The target is a PAAR domain-containing protein from Cupriavidus.

Target sequence: MKSPIRLGDALEYGGQVTSASPTMKFMSRPLARKGDSALCARHGSTTIAEGNGAFPDQDGRPVAMHHHRCACGCRLISSLQNVHIA

Starting nanobody, numbered sequentially along the chain: QVQLVESGGGLVQAGGSLRLSCAASRSDVTFPYMGWYRQAPGKQRELVADILMNILIGYADSVKGRFTIARDNAKNTAYLQMNSLKPEDTAVYYCNAIRPGHIYGDLWGQGTQVTVSS

Computed backbone of the complex, before any changes:
């Protein structure tokens, strides 16, 4: 099971995702993608380094999923707890 | 052009059920995202349920266990089964469909009224 990362979701040691898709959303929040920005409490400004290639946005950018990493090495933590996977 | 056509709204007594449908007017344009929203008088539009890419389904806390979203991808149609309806579910229900990168790929329906009498 993989939950997507959305704007404002946390990094594992603090911080949050600061940019996201202009078009894709889920549960009323924009989806974050590989290449989106984040602020890490330990490392400062960073970017999302991973994404699910089966799950692209309008520009072909893969949507980031729970435990995908930022360039600084820290993992992303999805805020979604009620996701049903078909 | 592509349009969303909503149906299934109406008046129902509390405890009753309704099934809403949202069909895209063209079956040759697929929408990875389809969602149901509602707006009661004097309130902001709120998410009820959505489905993304046949993978992810989400529900607002106020409707979990009572409402079920489903879709028929062959018909580009989303459904909202609403059970155990309460007066606070009274609202106009809107369908939203999104296809990123398509020129007409963020669509809203005109809305369908659901009224739940006590």
């Amino acid at each position: 099971m993989k939950s997507p990362i959305r704007l404002g979701d946390a990094l594992e040691y603090g911080g949050q995702v600061t940019s996201a898709s202009p078009t894709m959303k889920f549960m009323s929040r924009p989806l974050a993608r590989k290449g989106d920005s984040a602020l890490c409490a330990r490392h400062g400004s960073t970017t999302i380094a991973e994404g699910n290639g089966a799950f692209p946005d309008q520009d072909g950018r893969p949507v980031a999923m729970h435990h995908h990493r930022c360039a600084c090495g820290c993992r992303l933590i999805s805020s979604l707890q009620n996701v049903h996977i078909a | 052009q592509v349009q969303l056509v909503e149906s299934g709204g109406g008046l129902v007594q509390a405890g009753g059920s309704l099934r809403l449908s949202c069909a895209a007017s063209r079956s040759d344009v697929t929408f990875p995202y389809m969602g149901w929203y509602r707006q009661a008088p004097g309130k902001q539009r709120e998410l009820v349920a959505d489905i993304l890419m046949n993978i992810l389904i989400g529900y607002a806390d106020s409707v979990k266990g009572r409402f079920t979203i489903a879709r028929d991808n062959a018909k580009n149609t989303a459904y909202l089964q609403m059970n155990s309806l309460k007066p606070e579910d009274t609202a106009v229900y809107y369908c939203n469909a999104i296809r990123p990168g398509h020129i007409y790929g963020d669509l809203w329906g005109q809305g369908t009224q659901v009224t739940v009498s006590s």

All the structures and binding effects described here are computed, not measured.

How would changing the binder's tyrosine 33 to valine and leucine 52 to isoleucine affect its engagement with the target? Predicted engagement weakens sharply. In the starting design, our first incumbent, Tyr33 in CDR1 rests against target Lys25, and Leu52 in CDR2 against target Phe26 and Phe55. The variant cannot be placed reliably. Both new side chains branch close to the backbone and may fit these surfaces poorly.

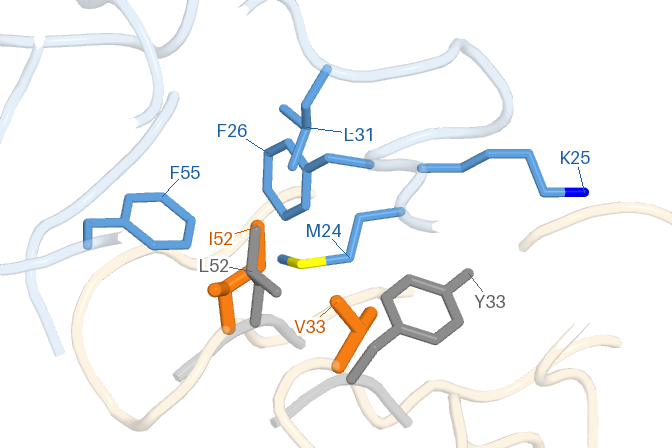
Tyrosine 33 to valine and leucine 52 to isoleucine near target Lys25, Phe26 and Phe55, with old side chains gray, new ones orange and target residues blue. In every panel, a dashed line is a polar contact in that particular model; the description keeps to bonds found in a majority of the models.

Is a variant with aspartate 50 to asparagine and tyrosine 59 to valine, both in CDR2, predicted to be the better binder? No, it is predicted to be far worse. Asp50 lies against target Phe26 and Met27 and hydrogen bonds to the Met27 backbone, while Tyr59 only grazes Met27. No dependable binding arrangement emerges. Asparagine keeps aspartate's shape but not its charge, which may weaken that bond, though the tyrosine could matter too.

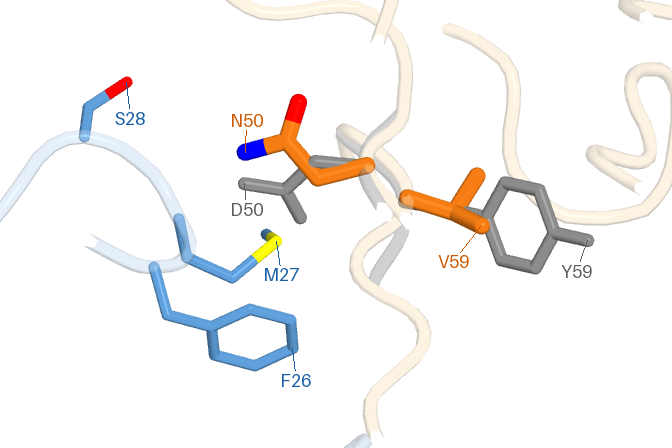
Aspartate 50 to asparagine and tyrosine 59 to valine, laid onto the earlier design's pose near target Phe26, Met27 and Ser28.

If we introduced aspartate 50 to glycine and asparagine 54 to aspartate, should we expect the binder to improve? No, expect a steep decline. Again the variant finds no convincing place on the target. Glycine has no side chain to bond with the backbone of target Met27, and since Asn54 in CDR2 merely brushes target Ala86, position 50 is the likelier cause.

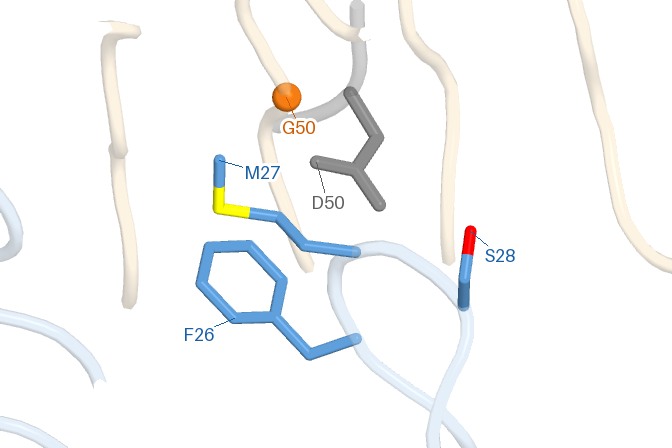
Aspartate 50 to glycine beside target Phe26, Met27 and Ser28.

Would proline 100 to aspartate with glycine 101 to lysine, in CDR3, count as affinity maturation? Yes, predicted affinity rises, and this becomes the incumbent. Pro100 sat against target Met24 and Gln58, whereas both new residues only skim Gln58. The gains come elsewhere: binder Pro32 meets target Met24, the backbone of binder Arg99 hydrogen bonds to target Gln58, and binder Asp106 forms a salt bridge with target Lys25. The pair may let the loop settle differently.

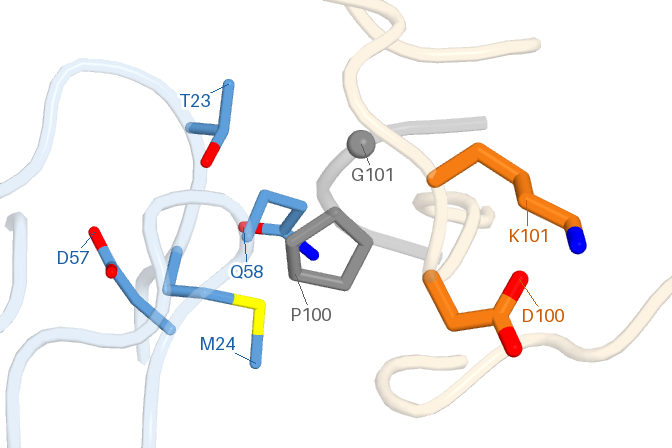
Proline 100 to aspartate and glycine 101 to lysine near target Met24 and Gln58.

Would you expect proline 32 to threonine, methionine 53 to arginine and isoleucine 57 to phenylalanine to loosen the binder's hold? No, the modelled hold tightens, and all three carry forward. In CDR1, Thr32 trades proline's contact with target Met24 for a hydrogen bond to Gln58. In CDR2, Arg53 keeps methionine's contact with target Phe55, adds Met24 and hydrogen bonds to the Pro56 backbone. Phe57 preserves a backbone-to-backbone bond with target His84 and lies against that residue as well as Ala86. Any of the three could contribute.

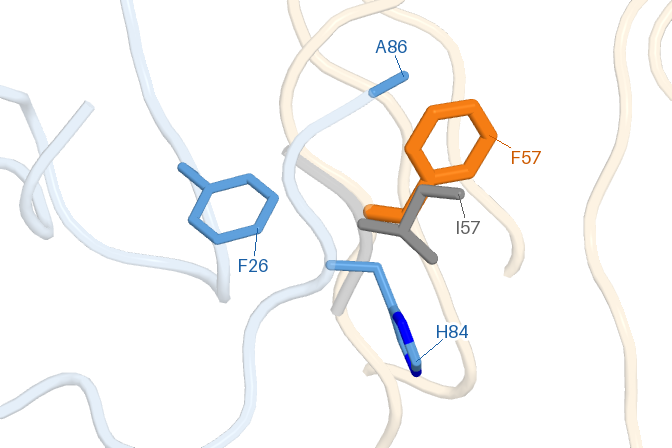
Isoleucine 57 to phenylalanine beside target Phe26, His84 and Ala86.

How would lysine 101 to glycine, isoleucine 103 to proline and aspartate 106 to glutamate, all in CDR3, change engagement? Predicted engagement is about the same, so the incumbent stays. Glu106 keeps the salt bridge to target Lys25, suggesting that either acid can serve. Position 101 still hardly reaches target Gln58, Pro103 makes less contact with target Thr23 than isoleucine did, and binder Thr32 loses its hydrogen bond.

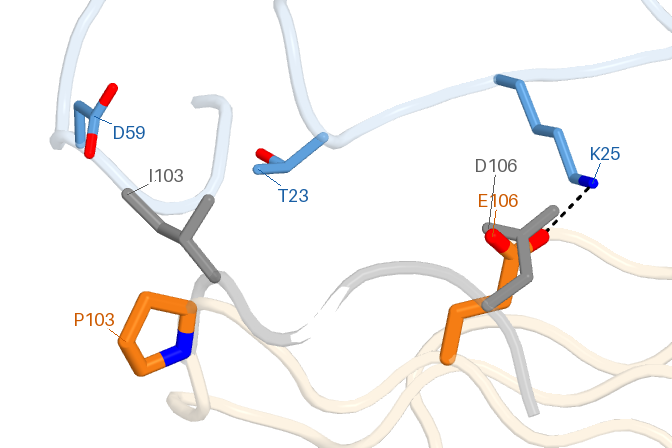
Aspartate 106 to glutamate and isoleucine 103 to proline near target Thr23, Lys25 and Asp59.

Is the variant with tyrosine 33 to phenylalanine and aspartate 106 to alanine predicted to bind better? No, it is predicted to bind much worse. Phe33 still leans on target Lys25, but Ala106 makes no lasting contact. The missing salt bridge is the natural suspect, although tyrosine's hydroxyl disappears in the same step.

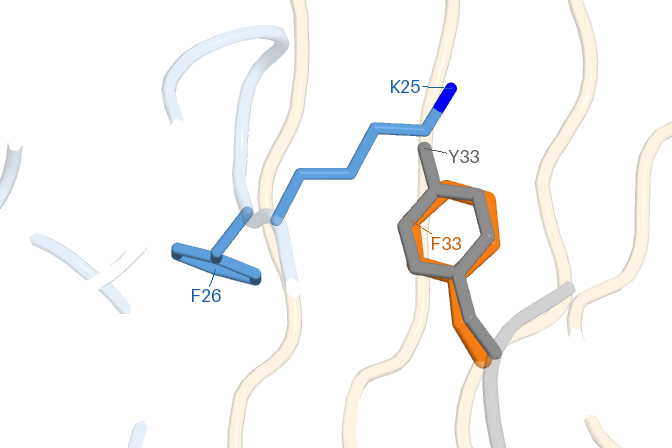
Tyrosine 33 to phenylalanine beside target Lys25 and Phe26.

If we introduced phenylalanine 57 to serine and glycine 58 to lysine in CDR2, should we expect improvement? No, expect a large decline. Ser57 retains the backbone bond to target His84 but gives up the ring's packing against His84 and Ala86. Where glycine made only glancing contact, Lys58 presses on target Phe26, Met27 and Leu80 and bonds to the Gln81 backbone. More contact need not help: a charged side chain may sit badly among these hydrophobic neighbors.

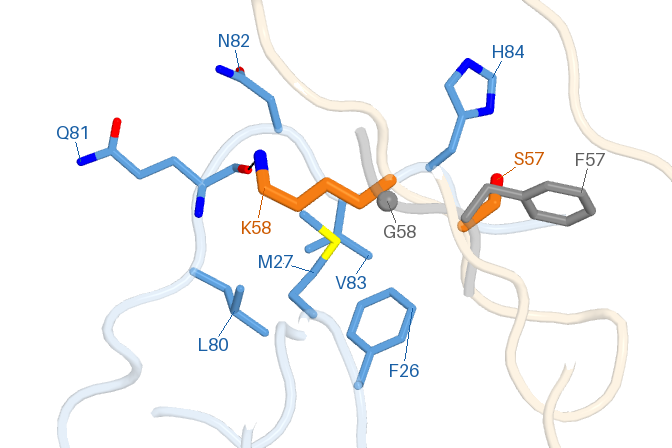
Glycine 58 to lysine and phenylalanine 57 to serine near target Phe26, Met27, Leu80, Gln81 and His84.

Would arginine 53 to glycine with phenylalanine 57 to isoleucine mature affinity? No, predicted affinity erodes. Gly53 abandons target Met24, Phe55 and Pro56, while Ile57 loses the backbone bond to target His84 and only grazes Phe26 and Val83. Isoleucine made that bond in earlier designs, so its loss may reflect a wider shift in CDR2.

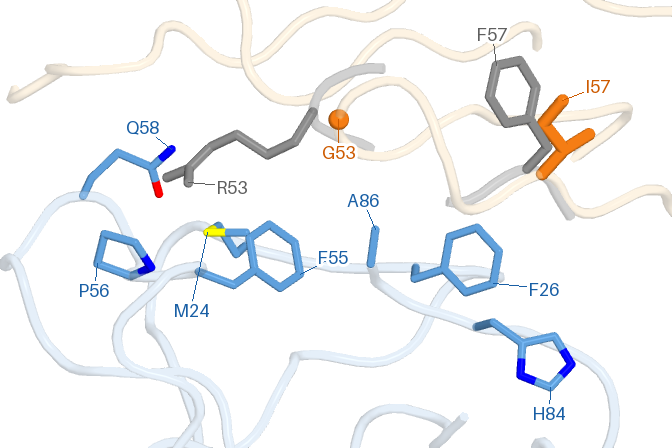
Phenylalanine 57 to isoleucine and arginine 53 to glycine near target Met24, Phe55, Pro56 and His84.

Would you expect leucine 52 to isoleucine and leucine 56 to glycine to loosen the hold? Yes, the modelled hold loosens greatly. Ile52 keeps target Met24, Phe26 and Phe55 but misses Leu31. Leu56, also in CDR2, nestled among target Met1, Pro4, Phe26, Phe55 and Ile85, and glycine probably leaves that hydrophobic patch unfilled. Next door, binder Ile55 loses its backbone bond to target Ala86.

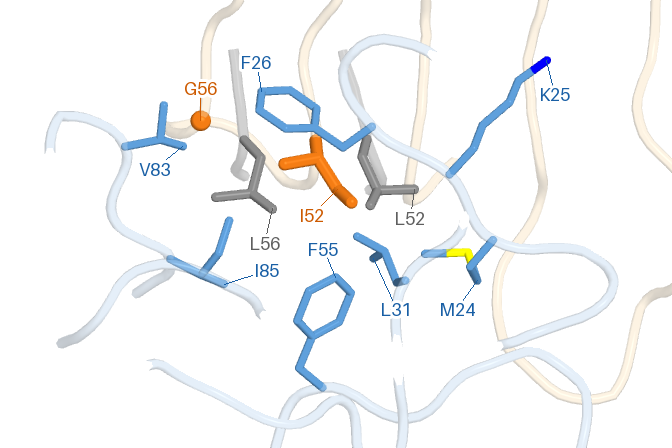
Leucine 52 to isoleucine and leucine 56 to glycine near target Phe26, Leu31, Phe55 and Ile85.

How would phenylalanine 57 to leucine and aspartate 106 to asparagine alter engagement? Predicted engagement falls steeply, and the variant's placement is uncertain. Leucine lacks the flat ring that lay against target His84, and neutral asparagine cannot form a salt bridge with target Lys25. Either loss could be responsible.

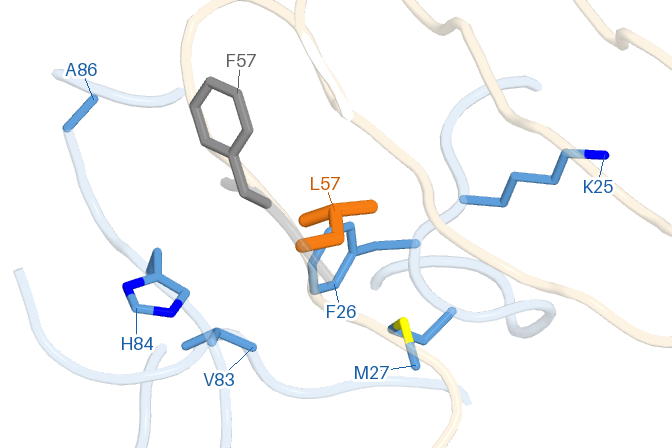
Phenylalanine 57 to leucine, laid onto the earlier design's pose near target His84 and Ala86.

Is the variant with leucine 52 to tyrosine and glycine 58 to methionine predicted to be the better binder? No, it is predicted to be far worse, with no trustworthy model of the complex. Leu52 already fits among target Met24, Phe26, Leu31 and Phe55, and Gly58 passes close to Phe26 and Met27. Enlarging both may crowd the interface.

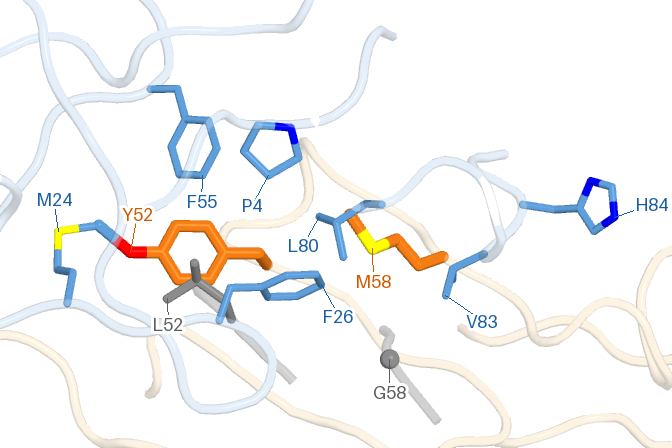
Leucine 52 to tyrosine and glycine 58 to methionine near target Met24, Phe26, Phe55 and Leu80.

If we introduced aspartate 50 to glutamate and aspartate 106 to serine, should we expect a gain? No, expect a severe decline. Glu50 reproduces aspartate's contacts with target Phe26 and Met27, hydrogen bond included. Ser106, however, loses target Lys25, as do binder Tyr33 and Asn96. This suggests that the acid at 106 helps hold the lysine where its other partners can reach it.

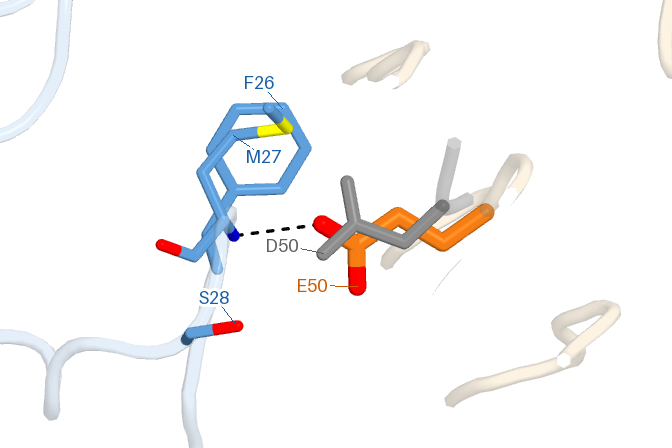
Aspartate 50 to glutamate beside target Phe26, Met27 and Ser28.

Would phenylalanine 57 to glutamine with asparagine 96 to arginine be an affinity-maturing change? No, predicted affinity drops sharply. Gln57 loses the backbone bond and packing at target His84, now only brushing it and Phe26. In CDR3, Asn96 hydrogen bonded to target Lys25, whereas arginine brings a second positive charge close by, and the two probably repel.

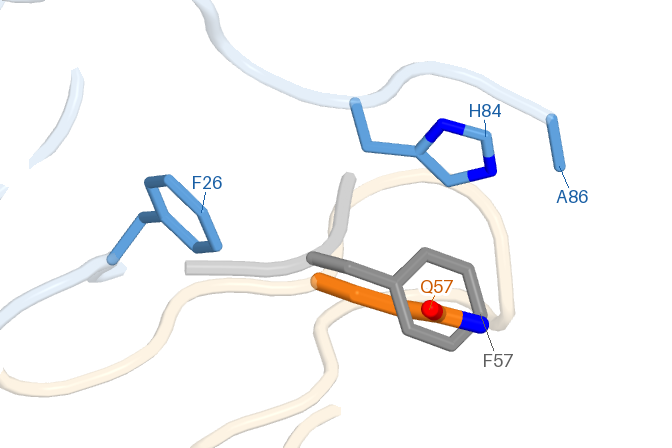
Phenylalanine 57 to glutamine near target Phe26, His84 and Ala86.

Would you expect leucine 52 to isoleucine and leucine 56 to aspartate to loosen the binder's grip? Yes, the predicted grip is much looser. The binder adopts a different pose, with Ile52 against target Lys34, Thr47 and Ala49, and Asp56 just skimming Ala49 and Ala71. Burying a charge in the hydrophobic patch that held Leu56 would be costly, which may explain the move.

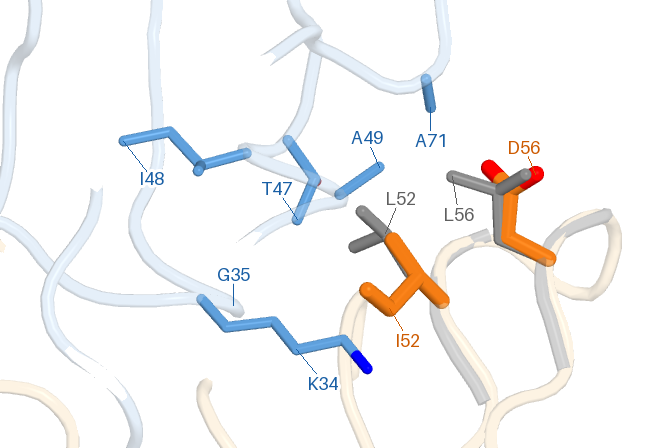
Leucine 52 to isoleucine and leucine 56 to aspartate near target Lys34, Thr47, Ala49 and Ala71, with the old binder laid onto the new pose.

How would tyrosine 33 to leucine and lysine 101 to asparagine change engagement? Predicted engagement weakens. Leu33 still touches target Lys25, and position 101 remains marginal to target Gln58. But binder Asn96 loses its hydrogen bond to Lys25, and binder Leu52 loses target Leu31. Tyrosine may support the surrounding contacts better than the smaller leucine.

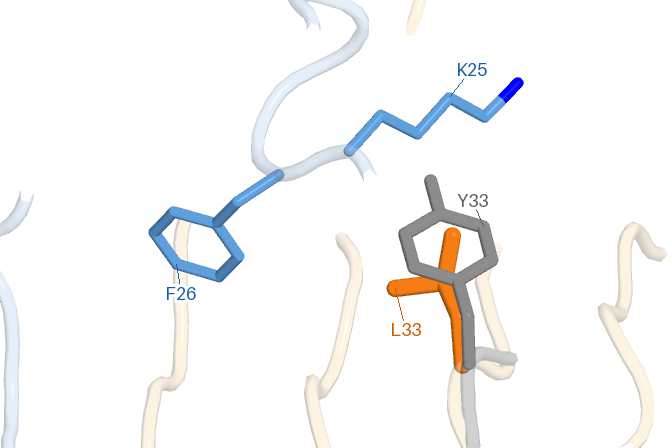
Tyrosine 33 to leucine beside target Lys25 and Phe26.

Is the variant with threonine 30 to serine and isoleucine 103 to proline predicted to bind better? Yes, it is predicted better and becomes the incumbent. Position 30, in CDR1, has no stable target contact either way. Pro103 keeps isoleucine's contact with target Thr23 and adds Gln58. Binder Tyr104 now meets target Pro22 and Thr23, and binder Thr32 packs against Gln58, though binder Arg99 loses its bond there. Proline may favor a useful loop shape, but it brought no net gain with different companions earlier, so context appears to matter.

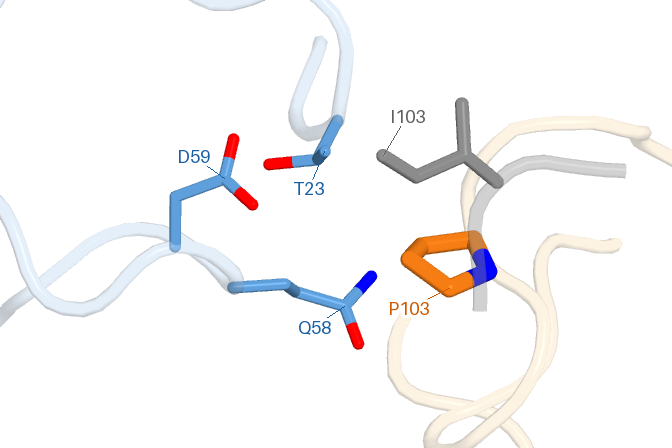
Isoleucine 103 to proline near target Thr23, Gln58 and Asp59.

If we introduced threonine 32 to valine, leucine 52 to serine and proline 103 to isoleucine, should we expect improvement? No, expect a large decline, with no reliable placement on the target. Valine lacks the hydroxyl for bonding to target Gln58, serine is small and polar for the hydrophobic cluster around target Phe26, and isoleucine undoes the proline that touched Thr23 and Gln58. Their separate effects cannot be told apart.

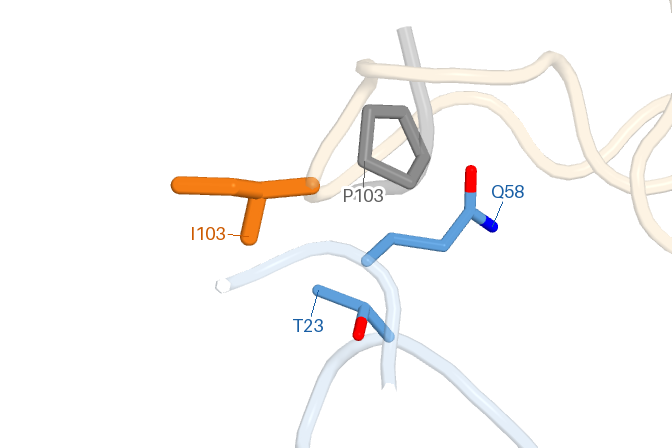
Proline 103 to isoleucine, laid onto the earlier design's pose near target Thr23 and Gln58.

The best design overall is the incumbent carrying Ser30, Thr32, Arg53, Phe57, Asp100, Lys101 and Pro103. It is predicted to bind far better than the start, and its interface is modelled with confidence.

Final sequence: QVQLVESGGGLVQAGGSLRLSCAASRSDVSFTYMGWYRQAPGKQRELVADILRNILFGYADSVKGRFTIARDNAKNTAYLQMNSLKPEDTAVYYCNAIRDKHPYGDLWGQGTQVTVSS

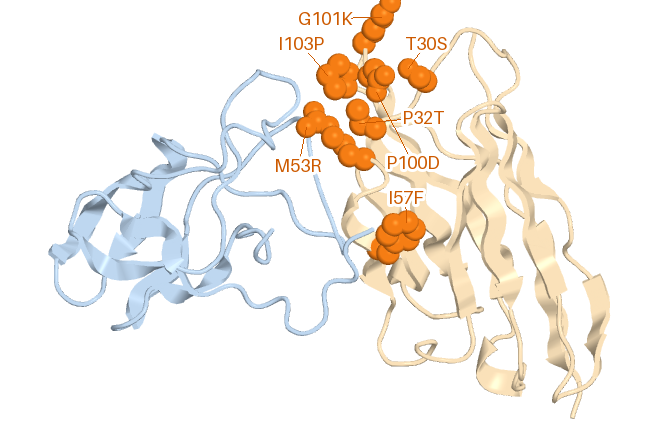
The whole final complex, with the target pale blue, the binder pale orange and side chains that differ from the start as orange spheres.

Because substitutions were always tested together, the lessons for individual positions are inferences. The predictions favor a binder that covers the hydrophobic patch around target Phe26 and Phe55 with leucines at 52 and 56. Beside them, they favor an acid at binder position 50 for the backbone of target Met27, arginine at 53 reaching target Pro56, and phenylalanine at 57 against target His84, with binder residues 55 and 57 bonding backbone to backbone with target Ala86 and His84.

Around target Lys25, the predictions favor binder Tyr33 and Ile98 for packing, Asn96 for a hydrogen bond and an acid at 106 for a salt bridge. Binder Thr32, Pro103 and Tyr104 extend the interface to target Gln58 and Thr23. The changes to avoid, on this computed evidence, are neutralizing binder position 50 or 106, placing a positive charge beside target Lys25, shrinking, reshaping or charging the two leucines, and adding bulk at binder Gly58.